# Designing a minibinder for a helix-turn-helix regulator

How can a small helical protein grip a surface where oily side chains sit right beside charged ones? This site, on a helix-turn-helix transcriptional regulator from Alphaproteobacteria, mixes tryptophans and leucines with arginines, aspartates and exposed backbone. A binder has to cover the greasy parts without stranding the polar groups. All structures and binding effects here are model predictions, not experimental findings.

Target sequence: MRTLTVKSKSFLEIPCSISGALELIGNHWSLLIIRDLALISDHHGYLWTTTDVSTPALCARLERLIVSGIVERVRYQGLPSCEAYRLTEKGRDLWTVCLALQEWGDHWNASGCGAPPMETVDRKTGRPLKLAIVDAVTGRAVPPHRIELRPGPGADDSVRRVLSPALRTNP

Starting binder, 71 residues: SNREKLKELLERIEKIGIKIGIEPDAIAFFEISVMRTLAQRGILPEDVKLTEEDIERAEREFIDRVTGRAR

Folding the sequences together gives this model.
């Protein structure tokens, strides 16, 4: 069986969904772009036609988002010879990531404004919204001290070693 | 048409961004941000005409943001 050699892949590098996500969205501009695409979609349902708005930087960026599955091209009915861009379900799911980053940034004053520049509110009630970690079965909030990472179905031996509780004490 | 004027505006933004030395991903973000702003103002369904004032405002706002002068 041909596998990666130890030299080509370090045994210190482990599979990680956060690392994979950062390859897609870890650029400084990626989440800001996705946020603004989500805001455009909220007002219009679609972005804009590709054939009429095509600068090199915009086109290159949108193509990368299409390749990653975050954006899709759609035929826009009602406009001749038109394709439009739209966030996929994968892309829309990143809205929650944007909100989590905003909450962290607001808490630690990352903007430097001394107060939140933007607030997340319920459209109907106007009340502030907050992210919570909930039990996937019951829907109830889980206290922070009960949150634990364990090897998942995709874990290899390196993940199991890193998350093993055994031998954490070394006298 | 609004499409042609929008294309011209985004091309101007891209030219300015390149001249200032802004990286391509940042230029793309600001182009998208302009489109978001116009959408929020109700300018970007095709039946609303993009005025010279709209273009000048968008360009001014872009320059202020990339030079750190916006509030």
């Amino acid at each position: 069986m041909r596998t990666l050699t130890v030299k080509s892949k370090s045994f210190l590098e482990i599979p990680c969904s956060i690392s994979g996500a950062l390859e897609l969205i870890g650029n400084h501009w990626s989440l800001l772009i996705i946020r603004d695409l989500a805001l455009i979609s909220d007002h219009h349902g679609y972005l804009w036609t590709t054939t009429d708005v095509s600068t090199p930087a915009l086109c290159a960026r949108l193509e990368r988002l299409i390749v990653s599955g975050i954006v899709e091209r759609v035929r826009y009915q009602g406009l001749p010879s038109c394709e439009a861009y739209r966030l996929t379900e994968k892309g829309r799911d990143l809205w929650t990531v944007c909100l989590a980053l905003q909450e962290w940034g607001d808490h630690w004053n990352a903007s430097g404004c001394g107060a939140p520049p933007m607030e997340t509110v319920d459209r109907k009630t106007g009340r502030p919204l907050k992210l919570a970690i909930v039990d996937a079965v019951t829907g109830r909030a889980v206290p922070p001290h009960r949150i634990e990472l364990r090897p998942g179905p995709g874990a290899d031996d390196s993940v199991r070693r890193v998350l093993s509780p055994a031998l954490r004490t070394n006298p | 048409s609004n499409r042609e004027k929008l294309k011209e505006l985004l091309e101007r933004i891209e030219k300015i961004g390149i001249k200032i030395g802004i990286e391509p991903d940042a230029i793309a973000f600001f182009e998208i941000s302009v489109m978001r702003t116009l959408a929020q103002r109700g300018i970007l369904p095709e039946d609303v005409k993009l005025t010279e004032e709209d273009i000048e405002r968008a360009e001014r706002e872009f320059i202020d943001r990339v030079t750190g002068r916006a509030r």

Each mutant is built from, and compared with, the best design so far, called the template.

## 1. D25G

With D25G, the modelled interaction gets weaker, so the template stays. The binder's Asp25, early in its second helix, forms salt bridges with the target's Arg61 and Arg64, hydrogen-bonds to Asn27 and rests against Trp29. The mutant cannot be placed reliably, plausibly because glycine removes the charge and loosens the helix.

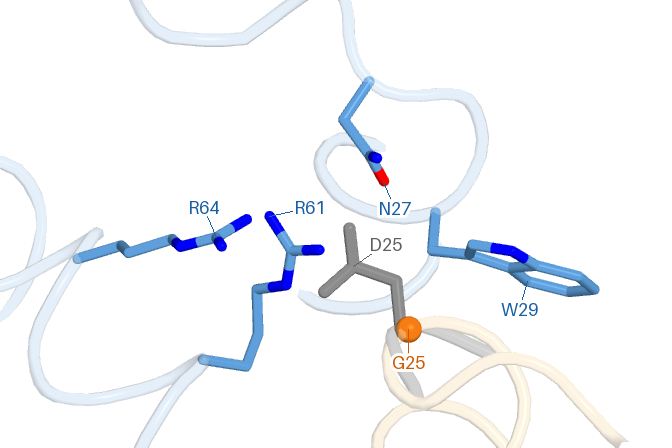
D25G beside target Asn27, Trp29, Arg61 and Arg64, with the old side chain gray, the new one orange and the target's residues blue. Throughout, dashed lines are the polar contacts of just the one model drawn; the discussion ignores those that don't recur across predictions.

## 2. A26S and M35E

Together, A26S and M35E make a much poorer predicted binder and are dropped. In the template's second helix, Ala26 touches the target's Trp29, while Met35 lies against its Trp48 and Leu58. No dependable pose emerges. A charge among those hydrophobic groups could be costly, but the serine may also contribute.

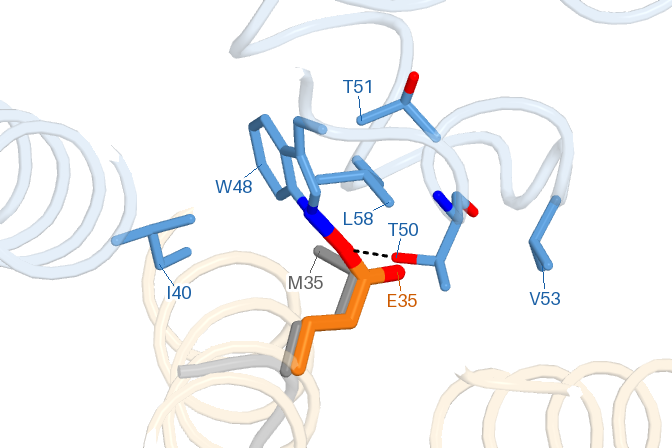
M35E with nearby target residues, including Ile40, Trp48, Val53 and Leu58.

## 3. R3M

R3M is expected to give a stronger binder and becomes the template. Arg3, in the binder's first helix, pairs with the target's Asp52 and touches Leu79. Methionine gives up that salt bridge, keeps Leu79 and reaches Trp48 and Thr50. Binder Leu6 also meets Trp48, although hydrogen bonds to target Thr55 disappear. Covering the tryptophan may be worth more than an exposed ion pair.

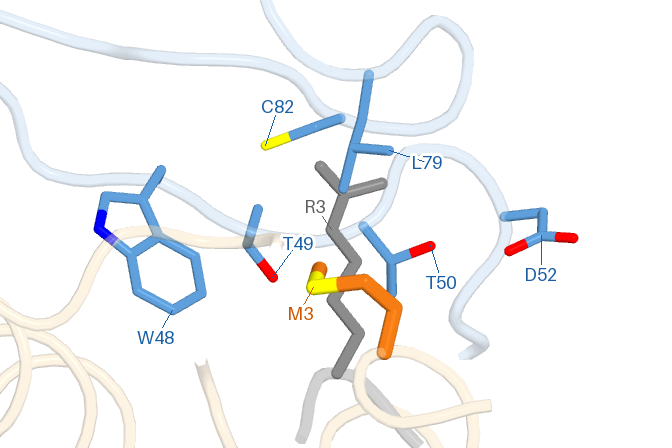
R3M near target Trp48, Thr50, Asp52 and Leu79.

## 4. E11Q and E46K

The combination of E11Q and E46K is predicted to be severely damaging and is discarded. The binder's first-helix Glu11 hydrogen-bonds to the backbone of target Ser54, and its loop residue Glu46 bonds to target Tyr76. One acid is neutralized and the other reversed in charge. With no trustworthy pose, their effects cannot be separated.

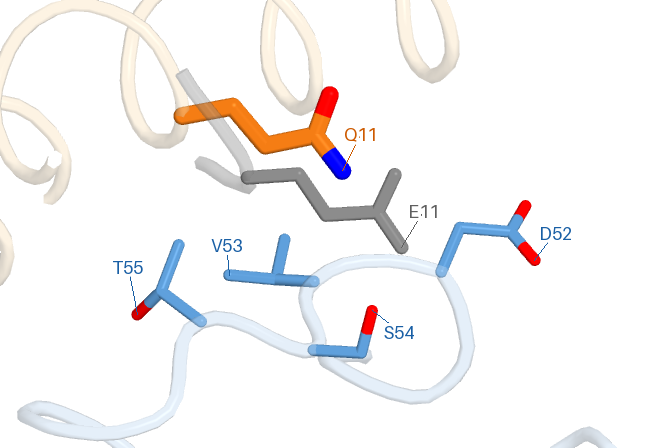
E11Q alongside target Asp52, Val53, Ser54 and Thr55.

## 5. L6F

L6F makes the modelled interaction far weaker, so leucine stays. Both side chains touch the target's Trp48 from the first helix, but binder Leu38 now loses that tryptophan, and contacts with target Thr50 and Cys82 vanish. The rigid ring may push neighboring groups out of position.

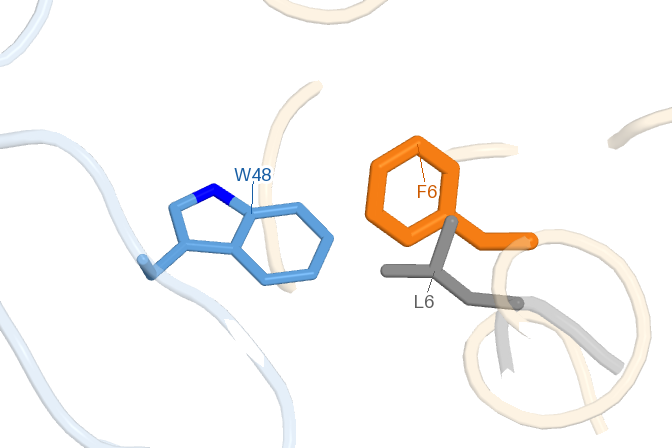
L6F next to target Trp48.

## 6. I27L

The I27L mutant is a poorer predicted binder and is set aside. Either isomer touches the target's Ala57 from the second helix. Hydrogen bonds to target Thr55 return, but the binder's Met3 and Leu6 both leave Trp48. A change in branching seems to shift the binder into a less favorable arrangement.

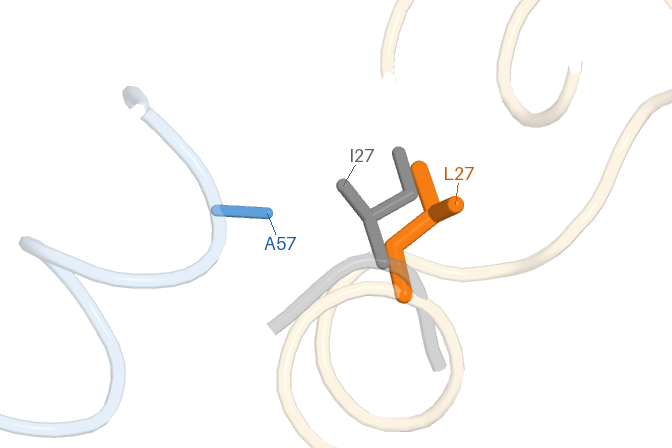
I27L next to target Ala57.

## 7. A28G

A28G is expected to be a much weaker binder, leaving the template unchanged. The methyl group of binder Ala28 sits against the target's Ala57 and Arg61, and without it the docking is uncertain. Glycine probably sacrifices both a close fit and some stability in the second helix.

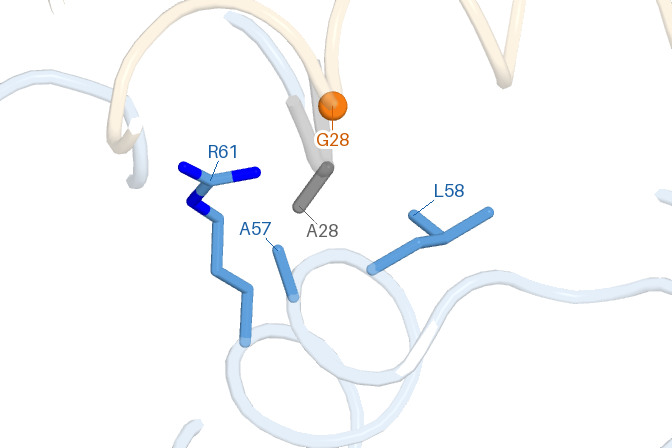
A28G facing target Ala57, Leu58 and Arg61.

## 8. A28P and P45E

Pairing A28P with P45E is predicted to be highly damaging, and neither is kept. Besides Ala28's contacts, the template has loop residue Pro45 lying against the target's Trp48, Tyr76 and Cys82. The mutant has no convincing pose. Proline could distort the helix, glutamate could suit that largely nonpolar patch badly, or both.

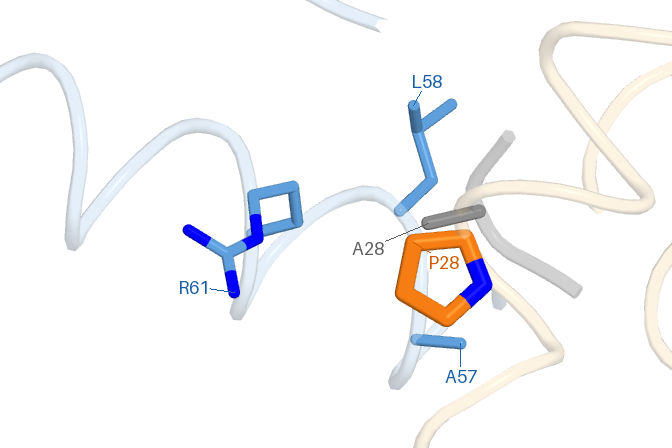
A28P, laid onto the earlier design's pose, with target Ala57, Leu58 and Arg61.

## 9. M35Q and A39H

With M35Q and A39H, the modelled interaction gets stronger, and both enter the template. The binder's Met35 touches target Leu47, Thr49 and Leu58; glutamine keeps Leu47, touches Trp48 and hydrogen-bonds to that tryptophan's backbone. One helical turn along, the binder's Ala39 reaches only target Ile40, whereas histidine adds Gly45 and a hydrogen bond to the backbone of Tyr46. These neutral polar groups appear to satisfy exposed backbone, though neither can be credited alone.

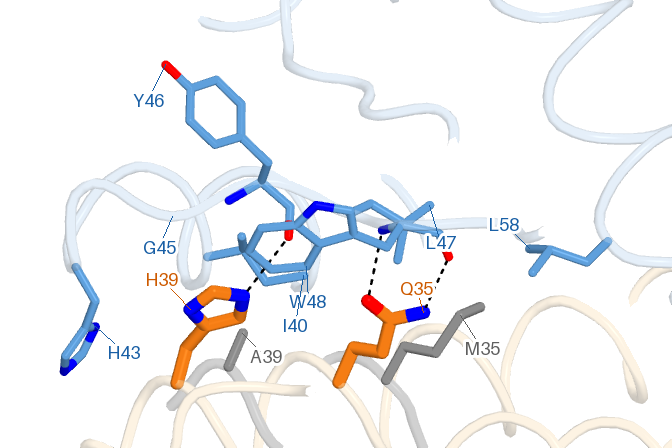
M35Q and A39H beside target Ile40, Gly45, Tyr46, Leu47 and Trp48.

## 10. P24V

P24V yields a far poorer predicted binder and goes no further. Pro24, at the start of the binder's second helix, only grazes the target's Ala57. Valine makes fuller contact, but binder Asp25 loses its salt bridge to target Arg64, and binder Glu23 stops resting on Trp29. Proline may matter chiefly for positioning its neighbors.

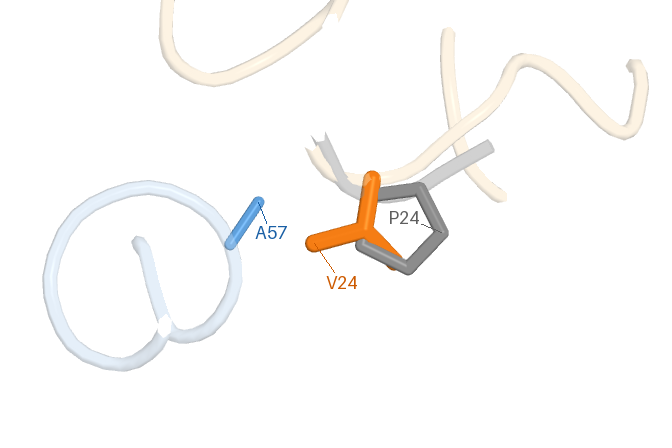
P24V near target Ala57.

## 11. E46W

The modelled interaction becomes much weaker with E46W, so glutamate remains. In the binder's loop, Glu46 touches the target's Leu79; tryptophan keeps this contact and adds Trp48. Farther away, binder Ala28 loses target Leu58 and binder Gln40 loses target His43. The bulky ring may unsettle the wider fit, although the contacts do not clearly explain so large a drop.

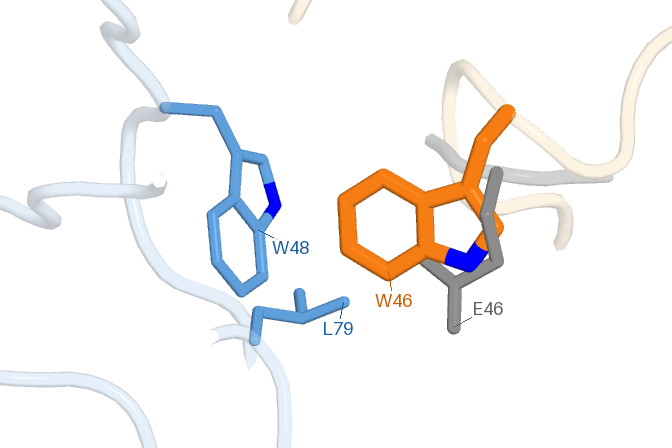
E46W with target Trp48 and Leu79.

## 12. D25E

D25E is predicted to be strongly damaging and is not retained. Like aspartate, the binder's glutamate touches the target's Trp29 and forms salt bridges with Arg61 and Arg64, and it also leans on Asn27. These contacts do not account for the result. Given the glycine outcome too, this position may need both the charge and aspartate's short reach.

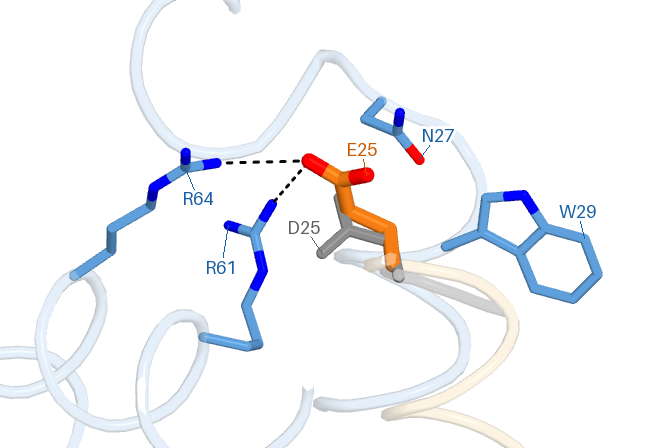
D25E among target Asn27, Trp29, Arg61 and Arg64.

## 13. E14Y and E46R

A mutant carrying E14Y and E46R is expected to be a far weaker binder, and the template stands. Glu14, in the binder's first helix, accepts hydrogen bonds from the backbone of target Ala57 and Leu58. Tyrosine covers the same area without those bonds. The binder's Arg46 trades contact with target Leu79 for a hydrogen bond to Gly78's backbone. Either replacement could be responsible.

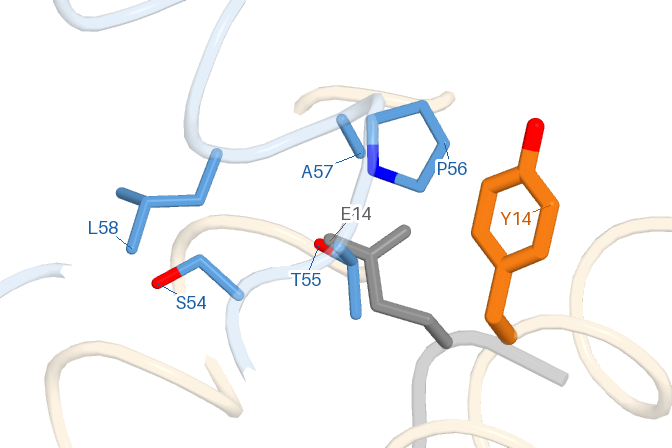
E14Y beside target Thr55, Pro56, Ala57 and Leu58.

## 14. K7F

K7F is predicted to be tolerated, with essentially no change, so the template keeps lysine. From the first helix, Lys7 forms a salt bridge with the target's Asp52 and touches Thr50 and Val53. Phenylalanine loses Asp52 but adds Trp48, Thr49 and Cys82. The extra packing seems to roughly repay the lost ion pair.

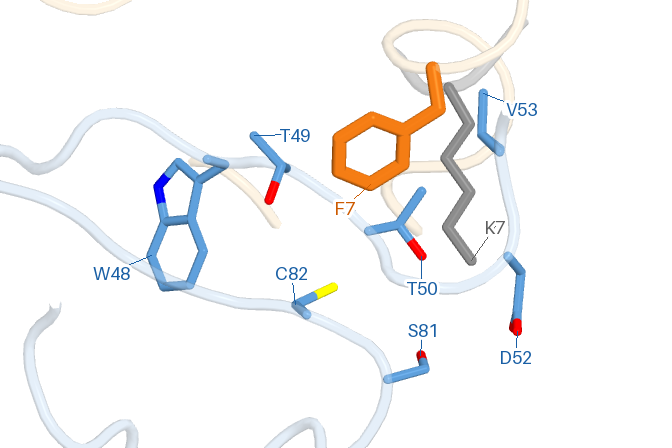
K7F among target Trp48, Thr49, Thr50, Asp52, Val53 and Cys82.

## 15. E31I and H39E

E31I with H39E greatly weakens the modelled interaction, and both are left behind. In the binder's second helix, Glu31 touches target Leu58, while isoleucine meets Thr55 instead. At binder position 39, glutamate keeps target Ile40 but loses Gly45 and the backbone bond to Tyr46. That lost bond is a plausible cause, though the two replacements are not tested apart.

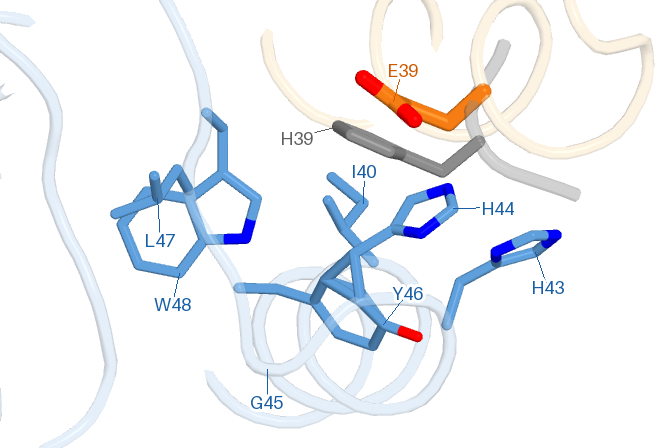
H39E near target Ile40, Gly45 and Tyr46.

## 16. F29Y and I32V

F29Y and I32V together are predicted to be advantageous and pass into the template. The binder's Tyr29 preserves phenylalanine's packing against target Trp29, Leu32 and Ile33, and its hydroxyl adds a hydrogen bond to Arg35. The smaller binder Val32 gives up target Leu37 but retains Ile33, Leu47 and Leu58. The gain could reflect the new bond, an easier fit, or both.

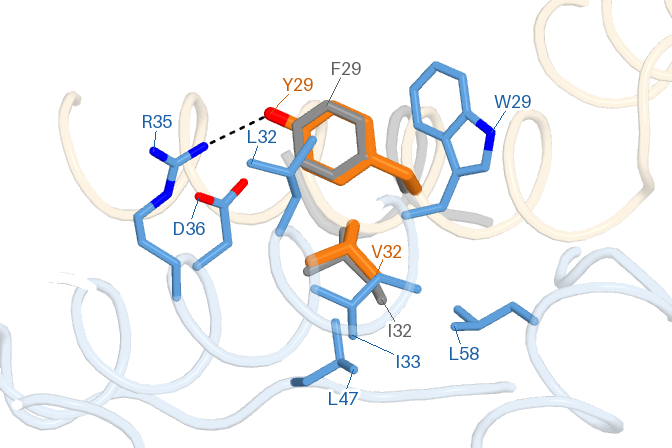
F29Y and I32V with target Trp29, Leu32, Ile33, Arg35, Leu47 and Leu58.

## What this target wants

The best design carries R3M, F29Y, I32V, M35Q and A39H. It is a far better predicted binder than the starting sequence, and its interface is modelled with confidence.

Final sequence: SNMEKLKELLERIEKIGIKIGIEPDAIAYFEVSVQRTLHQRGILPEDVKLTEEDIERAEREFIDRVTGRAR

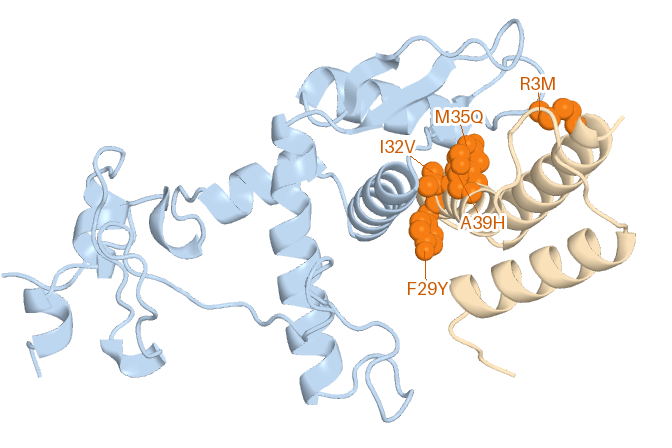
The whole final complex, with the target pale blue, the binder pale orange and the side chains that differ from the start as orange spheres.

The predictions favor a second helix that combines close packing with well-placed polar groups. On the binder, that means Pro24 at the helix start, a short acid at 25 facing target Arg61, and Ile27 and a small Ala28 against target Ala57. An aromatic ring at 29 and a compact hydrophobe at 32 cover the patch around target Ile33, with the tyrosine hydroxyl reaching Arg35.

Farther along, the models favor neutral hydrogen-bonding side chains at binder positions 35 and 39, facing the backbone of target Trp48 and Tyr46. Binder Glu31 bonds to target Ser54 and Thr55, and binder Arg36 pairs with target Asp36, though neither is tested alone. In the first helix, flexible hydrophobes at 3 and 6 suit target Trp48 and Val53, while position 7 accepts lysine or phenylalanine.

The predictions argue against glycine at binder positions 25 and 28, a longer acid at 25, and large rings at 6 and 46. Acids at 35 and 39 and bases at 46 are also suspect, but appear only in paired replacements. An added contact is no guarantee of a stronger predicted binder, especially when neighboring residues lose theirs.